# Side-chain replacements in a minibinder against a putative pterin-4-alpha-carbinolamine dehydratase

The target is a putative pterin-4-alpha-carbinolamine dehydratase from Micromonosporaceae, or possibly one domain of that protein.

Target sequence: MRALFGGRAKHDYLSDALTLLSGWTREGEQIRRTLVIDDTQHAALTERVKVVADALHLRPEISRRADRTQIRVGHGQEPLSEGEVLLAARIEDAYRAVTQS

The binder is a helical miniprotein of 91 residues.

Starting design: SLEELLEYARELLERFDVAKVEGAKLKKKAKTEDTKTLVQIADDYEEEADAFKKRVENGEELSEEEAKEGIRYVFLALFLYILLGAALAAQ

Computed backbone of the complex, before any changes:
Amino acid sequence: MRALFGGRAKHDYLSDALTLLSGWTREGEQIRRTLVIDDTQHAALTERVKVVADALHLRPEISRRADRTQIRVGHGQEPLSEGEVLLAARIEDAYRAVTQS
Amino acid sequence: SLEELLEYARELLERFDVAKVEGAKLKKKAKTEDTKTLVQIADDYEEEADAFKKRVENGEELSEEEAKEGIRYVFLALFLYILLGAALAAQ
């Protein structure tokens, strides 16, 4: 695995990737995304997120209140993993896809 | 700044090119539904990372947001290779 990052510690790349997730709010060891989307977009987003989360063996918390969908990623007790950062990035990709005209 | 993002992007793309060789070897080992899903995700991110690479190499004028988006896809491809390797070991 070290060869894939050219000897640089993977934690350094993880920190860089987290910096680029500008729509996410850090809450301790969790990250949260709040999206203003309609019910159809919410359902489509949830389906896309579930596919990736299942493959990564992750269980993000997805909740809906009025026109807002909130997604939380992370255990809260451990630093974010590569899989959790990847899931957050896939959520951004899914959000873009379901809101694209 | 955009100049700093593009300098970082070029460095990261060099690492991506090296990692992609090992990533291709990992993809051939996927046999379960879960690992095949990770391969498909890696292919998707590689496609976006390659498109970004071409834009940078061609000297296209990118916005700061476009550069950040491209860098994100390169990171995702790199992370996918790590996750795929871990999933294959558990396979």
């Amino acid at each position: 695995m070290r060869a894939l990052f050219g000897g640089r510690a993977k934690h350094d790349y993880l920190s860089d990737a987290l910096t680029l997730l500008s729509g996410w709010t850090r809450e301790g060891e969790q990250i949260r995304r709040t999206l203003v989307i309609d019910d159809t977009q919410h359902a489509a987003l949830t389906e896309r997120v579930k596919v990736v989360a299942d493959a990564l063996h992750l269980r993000p918390e997805i909740s809906r209140r009025a026109d807002r969908t909130q997604i939380r990623v992370g255990h809260g007790q451990e630093p974010l993993s590569e899989g959790e950062v990847l899931l957050a990035a896939r959520i951004e990709d899914a959000y873009r896809a379901v809101t694209q005209s | 700044s955009l100049e700093e993002l593009l300098e970082y992007a070029r460095e990261l793309l060099e690492r991506f090119d090296v990692a992609k060789v090992e990533g291709a070897k990992l993809k051939k080992k996927a046999k379960t539904e879960d690992t095949k899903t990770l391969v498909q995700i890696a292919d998707d991110y590689e496609e976006e990372a390659d498109a970004f690479k071409k834009r940078v190499e061609n000297g296209e004028e990118l916005s700061e947001e476009e550069a950040k988006e491209g860098i994100r896809y390169v990171f995702l491809a790199l992370f996918l290779y790590i996750l795929l390797g871990a999933a294959l070991a558990a396979q």

The site on the target is mostly helical and brings together three stretches of its chain: His11 to Leu21, Val51 to His57, and Glu82 to Arg96.

All structures and binding effects here are computed, and none has been tested in the lab. Each variant makes one replacement in the reference, meaning the best design so far, and is compared with it.

## Arg15 to Ile

Replacing Arg15 with Ile in the binder's first helix increases predicted affinity. The model cannot place the starting design on the target with confidence, whereas this variant settles with Ile15 against the target's Phe5 and Tyr13. A compact hydrophobic side chain plausibly suits those aromatic rings better than a long, charged one. The variant becomes the reference.

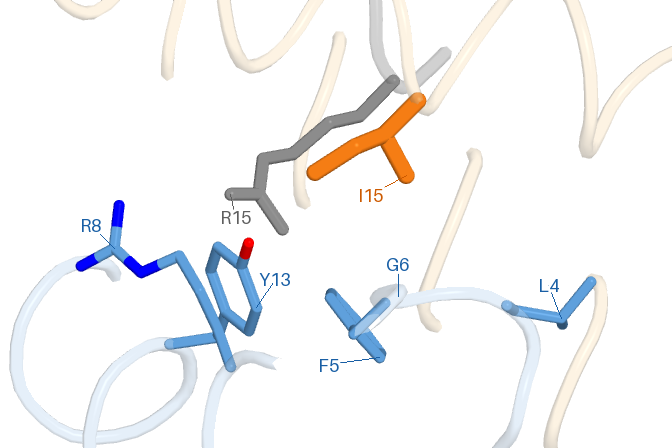
Arg15 to Ile near target Phe5 and Tyr13, with the old side chain in gray, the new one in orange and target residues in blue. The close-ups each come from a single predicted structure, whose polar contacts are dashed; some don't hold up in repeat predictions, and the text doesn't count them.

## Phe75 to Leu

In the third helix, Phe75 to Leu is predicted to boost binding greatly. Phe75 lies against the target's Tyr13, Asp16, Ala17 and Leu20, and leucine keeps all of these except Leu20. The smaller, more flexible side chain may fit this helical surface more comfortably than a rigid ring, even though it reaches less of it. Leu75 is carried forward.

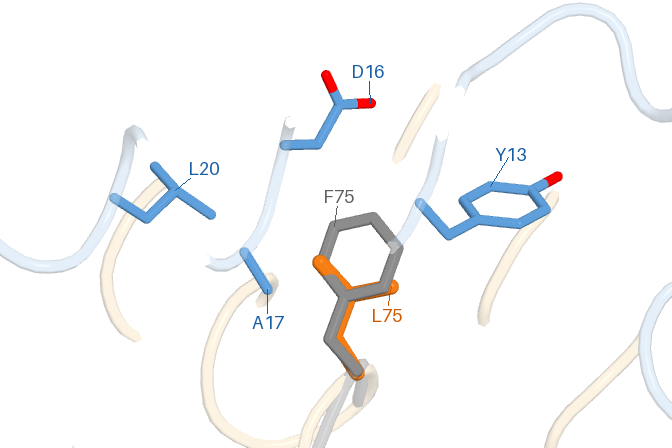
Phe75 to Leu beside target Tyr13, Asp16, Ala17 and Leu20.

## Leu83 to Val

With Leu83 changed to Val, further along the third helix, the design is more likely to bind, by the model. Leucine touches the target's Glu82, Gly83 and Leu86. Valine gives up Gly83, while the binder's Phe79 gains contact with target Leu86. Trimming one side chain seems to let its neighbor pack closer. Val83 joins the reference.

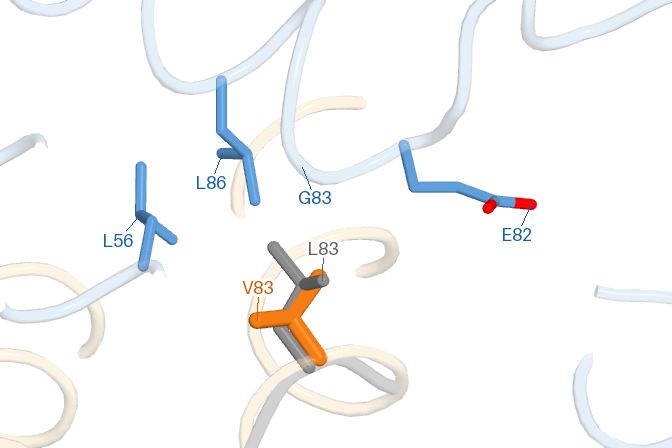
Leu83 to Val with target Glu82, Gly83 and Leu86.

## Arg72 to Glu

Predicted affinity decreases sharply when Arg72, also in the third helix, becomes Glu. The arginine rests against target Leu20, but with glutamate the model no longer finds a reliable arrangement for the complex. The shorter side chain or the reversed charge could be responsible, and there are no dependable new contacts to tell them apart. Arg72 stays.

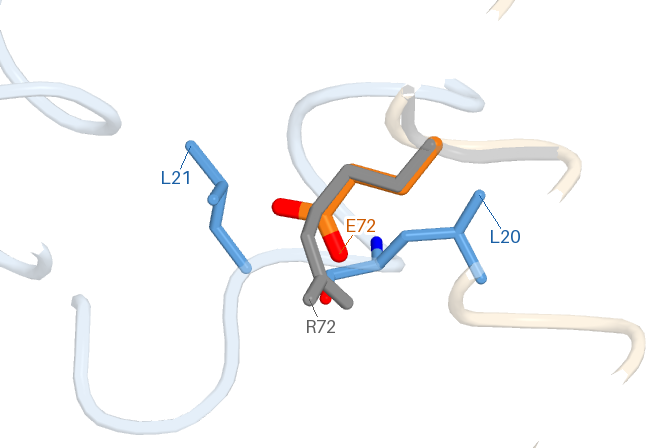
Arg72 to Glu near target Leu20 and Leu21, with the variant superimposed on the earlier design's pose.

## Ile41 to Glu

Ile41 to Glu, in the second helix, is predicted to diminish binding. Both side chains pack against the target's Arg90, and the glutamate forms no salt bridge with it despite their opposite charges. Arginine has a nonpolar stem as well as a charged tip, so this spot may call for hydrophobic packing. The reference keeps Ile41.

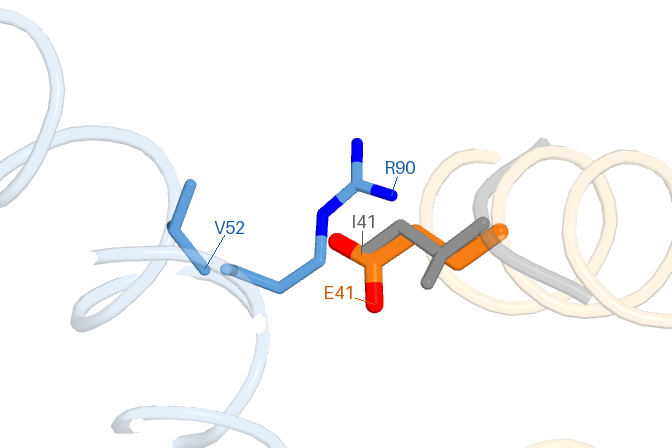
Ile41 to Glu alongside target Val52 and Arg90.

## Asp34 to Val

Swapping Asp34 for Val in the second helix makes the design less likely to bind, by the model. Either residue touches target Ala55. Elsewhere, binder Leu38 loses contact with target Leu56, and the salt bridge between binder Asp44 and target Arg90 disappears. Valine branches close to the backbone and may sit awkwardly in this part of the helix, though the contacts do not establish a cause. Asp34 is retained.

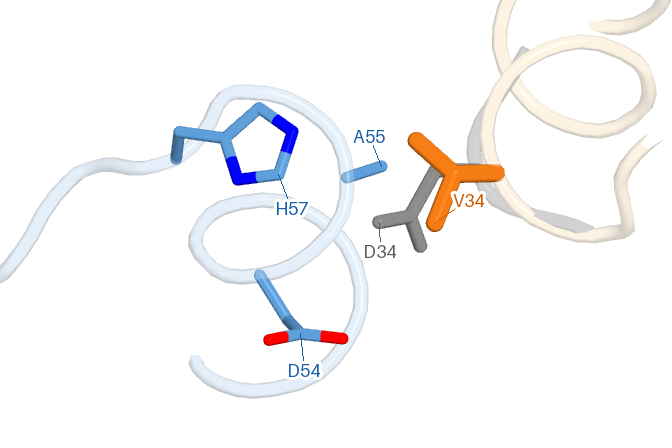
Asp34 to Val next to target Asp54, Ala55 and His57.

## Thr37 to Glu

One helical turn along, Thr37 to Glu leaves predicted affinity about the same. Glutamate meets target Ala55 as threonine does, and binder Asp34 picks up a hydrogen bond to target His57. An exposed hydrogen bond competes with water, which may be why it adds so little. The reference is unchanged.

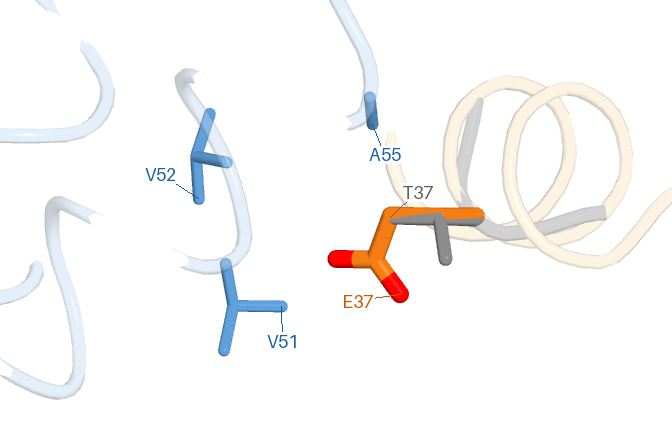
Thr37 to Glu with target Val51, Val52 and Ala55.

## Glu11 to Asp

Shortening Glu11 to Asp in the first helix has little effect on predicted binding. Glutamate's hydrogen bond to target Tyr13 gives way to a glancing contact with target Lys10, and binder Asp44 loses its salt bridge to target Arg90. Neither lost interaction appears essential here. The replacement is not adopted.

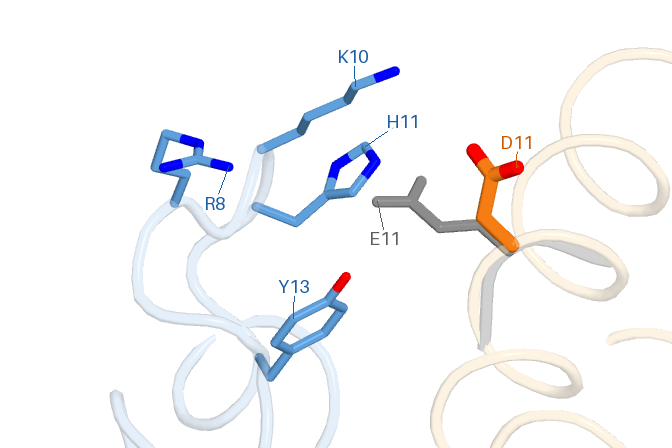
Glu11 to Asp among target Arg8, Lys10, His11 and Tyr13.

## Asp34 to Arg

By the model, the design is about as likely to bind with Arg in place of Asp34. Arginine packs against the target's Ala55 and His57, and it hydrogen-bonds to His57 and to the backbone of Ala55. Meanwhile, the salt bridge from binder Asp44 to target Arg90 is lost. These changes may cancel, or each may be worth little. Asp34 remains.

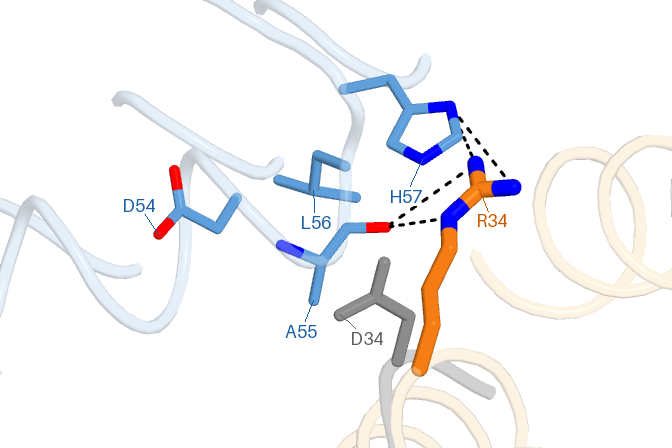
Asp34 to Arg beside target Asp54, Ala55, Leu56 and His57.

## Leu12 to Tyr

Leu12 to Tyr, in the first helix, brings a large decrease in predicted affinity. Tyrosine keeps leucine's contact with target Tyr13 and adds a hydrogen bond to target Asp16. However, binder Tyr8 no longer packs against Tyr13, and binder Asp44 loses its pairing with target Arg90. The bulkier ring probably disturbs the fit around Tyr13 by more than a hydrogen bond can repay. Leu12 is kept.

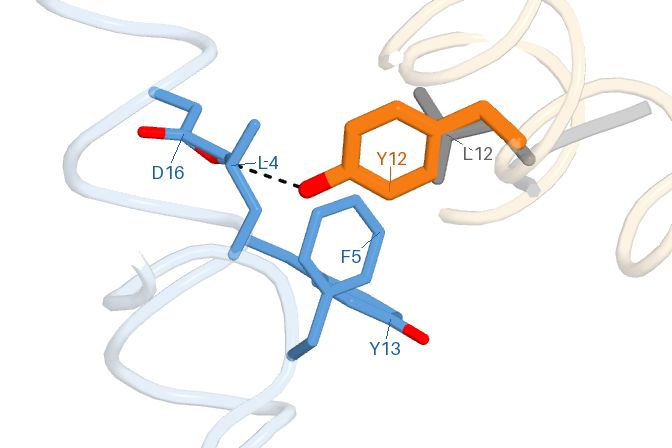
Leu12 to Tyr near target Leu4, Phe5, Tyr13 and Asp16.

## Glu11 to Lys

Changing Glu11 to Lys is predicted to diminish binding. The hydrogen bond to target Tyr13 goes and lysine finds no lasting partner, although binder Ile15 gains contact with target Leu4. Aspartate loses the same bond without penalty, so charge is the likelier explanation: the target's nearby Arg8 and Lys10 may repel another positive group. The reference holds on to Glu11.

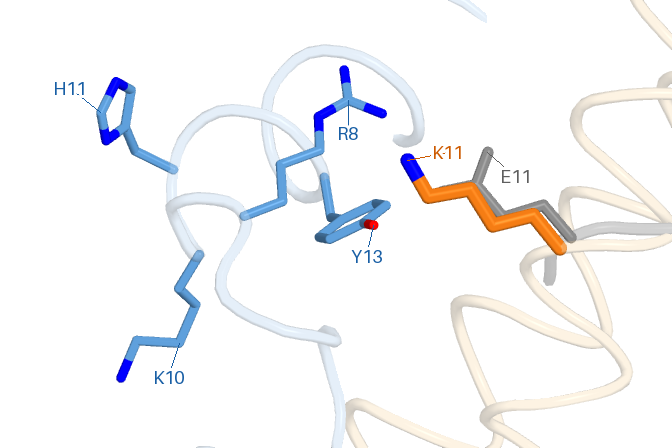
Glu11 to Lys with target Arg8, Lys10, His11 and Tyr13.

## Lys36 to Leu

Predicted affinity holds steady when Lys36, in the second helix, becomes Leu. Neither side chain engages the target consistently, which probably explains the tolerance. The hydrogen bond between binder Asp34 and target His57 appears again, still without evident benefit. Lys36 stays in place.

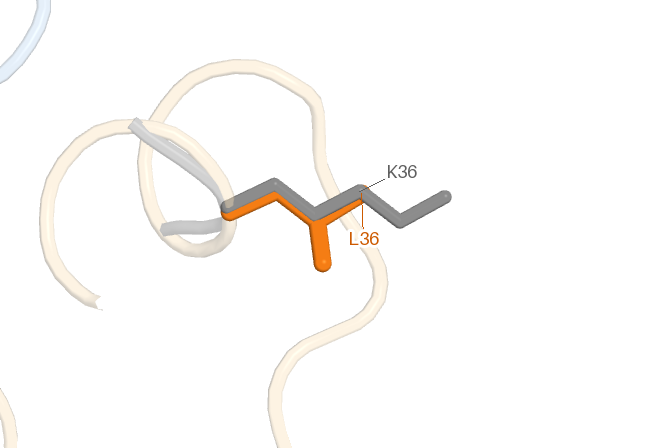
Lys36 to Leu, with no target residue near enough to show.

## Ala86 to Arg

Late in the third helix, replacing the binder's Ala86 with Arg makes no appreciable difference to predicted binding. Alanine has no stable contact with the target, while arginine reaches out to form a salt bridge with its Glu82. The cost of immobilizing a long side chain and displacing water may offset the attraction. The variant is set aside.

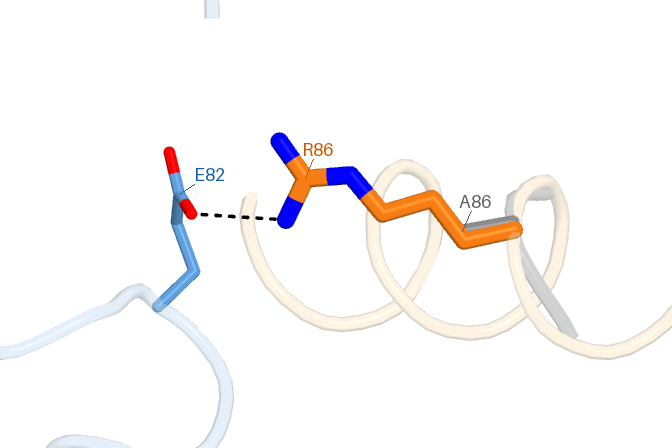
Ala86 to Arg and the target's Glu82.

## Asp34 to Tyr

With Tyr replacing Asp34, predicted affinity is essentially unchanged. The contact shifts from the target's Ala55 to its Leu56 and His57. Binder Leu38 loses both Ala55 and Leu56, and binder Asp44 loses its salt bridge to target Arg90. The ring may partly stand in for Leu38. Since similar losses are tolerated here, they cannot alone explain the valine result. Asp34 is again retained.

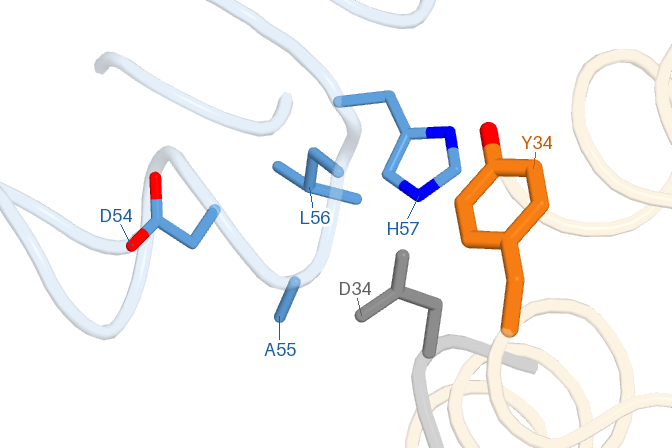
Asp34 to Tyr alongside target Asp54, Ala55, Leu56 and His57.

## Leu80 to Ala

Cutting Leu80 back to Ala in the third helix increases predicted affinity. Both residues touch target Leu86, so the contacts offer no direct explanation. One possibility is that a methyl group is enough to meet Leu86, while a full leucine crowds it. Ala80 enters the reference.

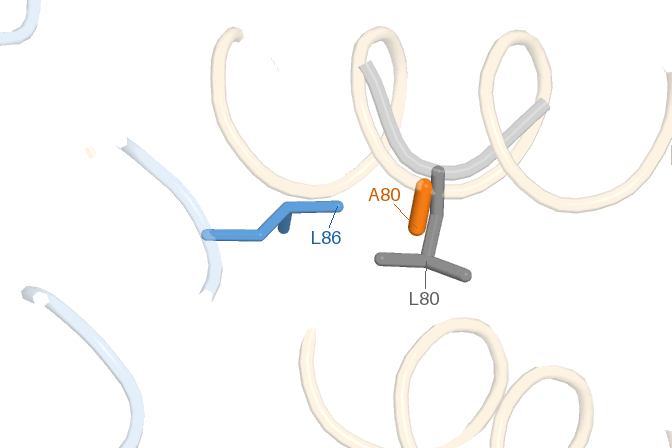
Leu80 to Ala next to target Leu86.

## Phe79 to Ile

At the neighboring position, Phe79 to Ile leaves the design about equally likely to bind, by the model. The ring spans the target's Tyr13, Leu14, Ala17, Glu82, Val85 and Leu86, of which isoleucine keeps Leu14, Glu82 and Leu86. Binder Leu76 also loses target Leu86. New packing may compensate, as the binder's Ile15, Ile41 and Ile82 meet the target's Tyr13, Leu86 and Glu82, respectively. Phe79 stays.

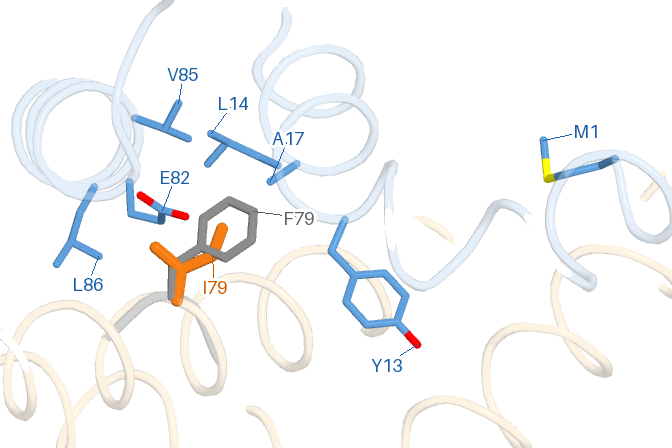
Phe79 to Ile among target Tyr13, Leu14, Ala17, Glu82, Val85 and Leu86.

## The resulting design

The best design combines Arg15 to Ile, Phe75 to Leu, Leu83 to Val and Leu80 to Ala. Its predicted affinity is far higher than that of the starting design, and its interface is modeled with confidence.

Final sequence: SLEELLEYARELLEIFDVAKVEGAKLKKKAKTEDTKTLVQIADDYEEEADAFKKRVENGEELSEEEAKEGIRYVLLALFAYIVLGAALAAQ

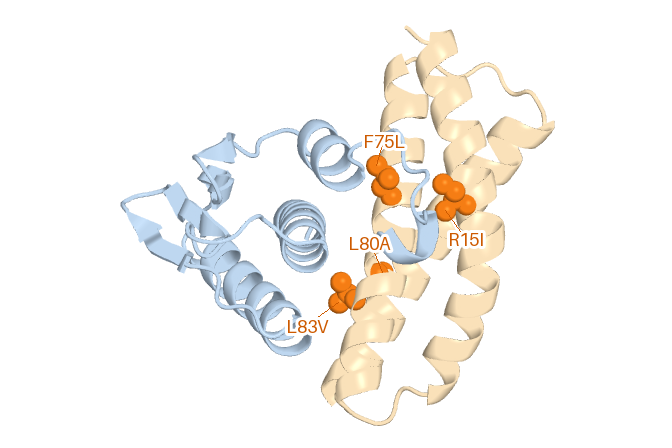
The whole final complex, with the target in pale blue, the binder in pale orange and side chains that differ from the start as orange spheres.

## What this target wants from a binder

The predictions favor a hydrophobic third helix without excess bulk, laid across the target's Tyr13, Ala17 and Leu86. The binder's Phe79 spans this surface with Leu76 alongside, though Ile serves about as well at 79. Around them, Leu at 75, Ala at 80 and Val at 83 each outperform a larger residue. Binder Lys68, Ile71 and Arg72 cover target Leu20, and Glu at 72 is strongly disfavored.

In the first helix, Tyr8 and Leu12 pack against target Tyr13, and the model much prefers Leu to Tyr at 12. It favors an acidic residue over Lys at 11, and Ile over Arg at 15, although Ile15 is not a steady contact in the final complex.

In the second helix, Asp34, Thr37 and Leu38 meet target Ala55, while Ile41, Asp44 and Tyr45 gather around target Arg90. Position 41 does better with nonpolar Ile than with Glu, and position 34 accepts Asp, Arg or Tyr but fares worse with Val.

No variant that adds a hydrogen bond or salt bridge to an established interface improves predicted binding. The predictions instead favor well-sized nonpolar side chains around the target's Tyr13 and Leu86, with the charges at binder positions 11 and 72 preserved.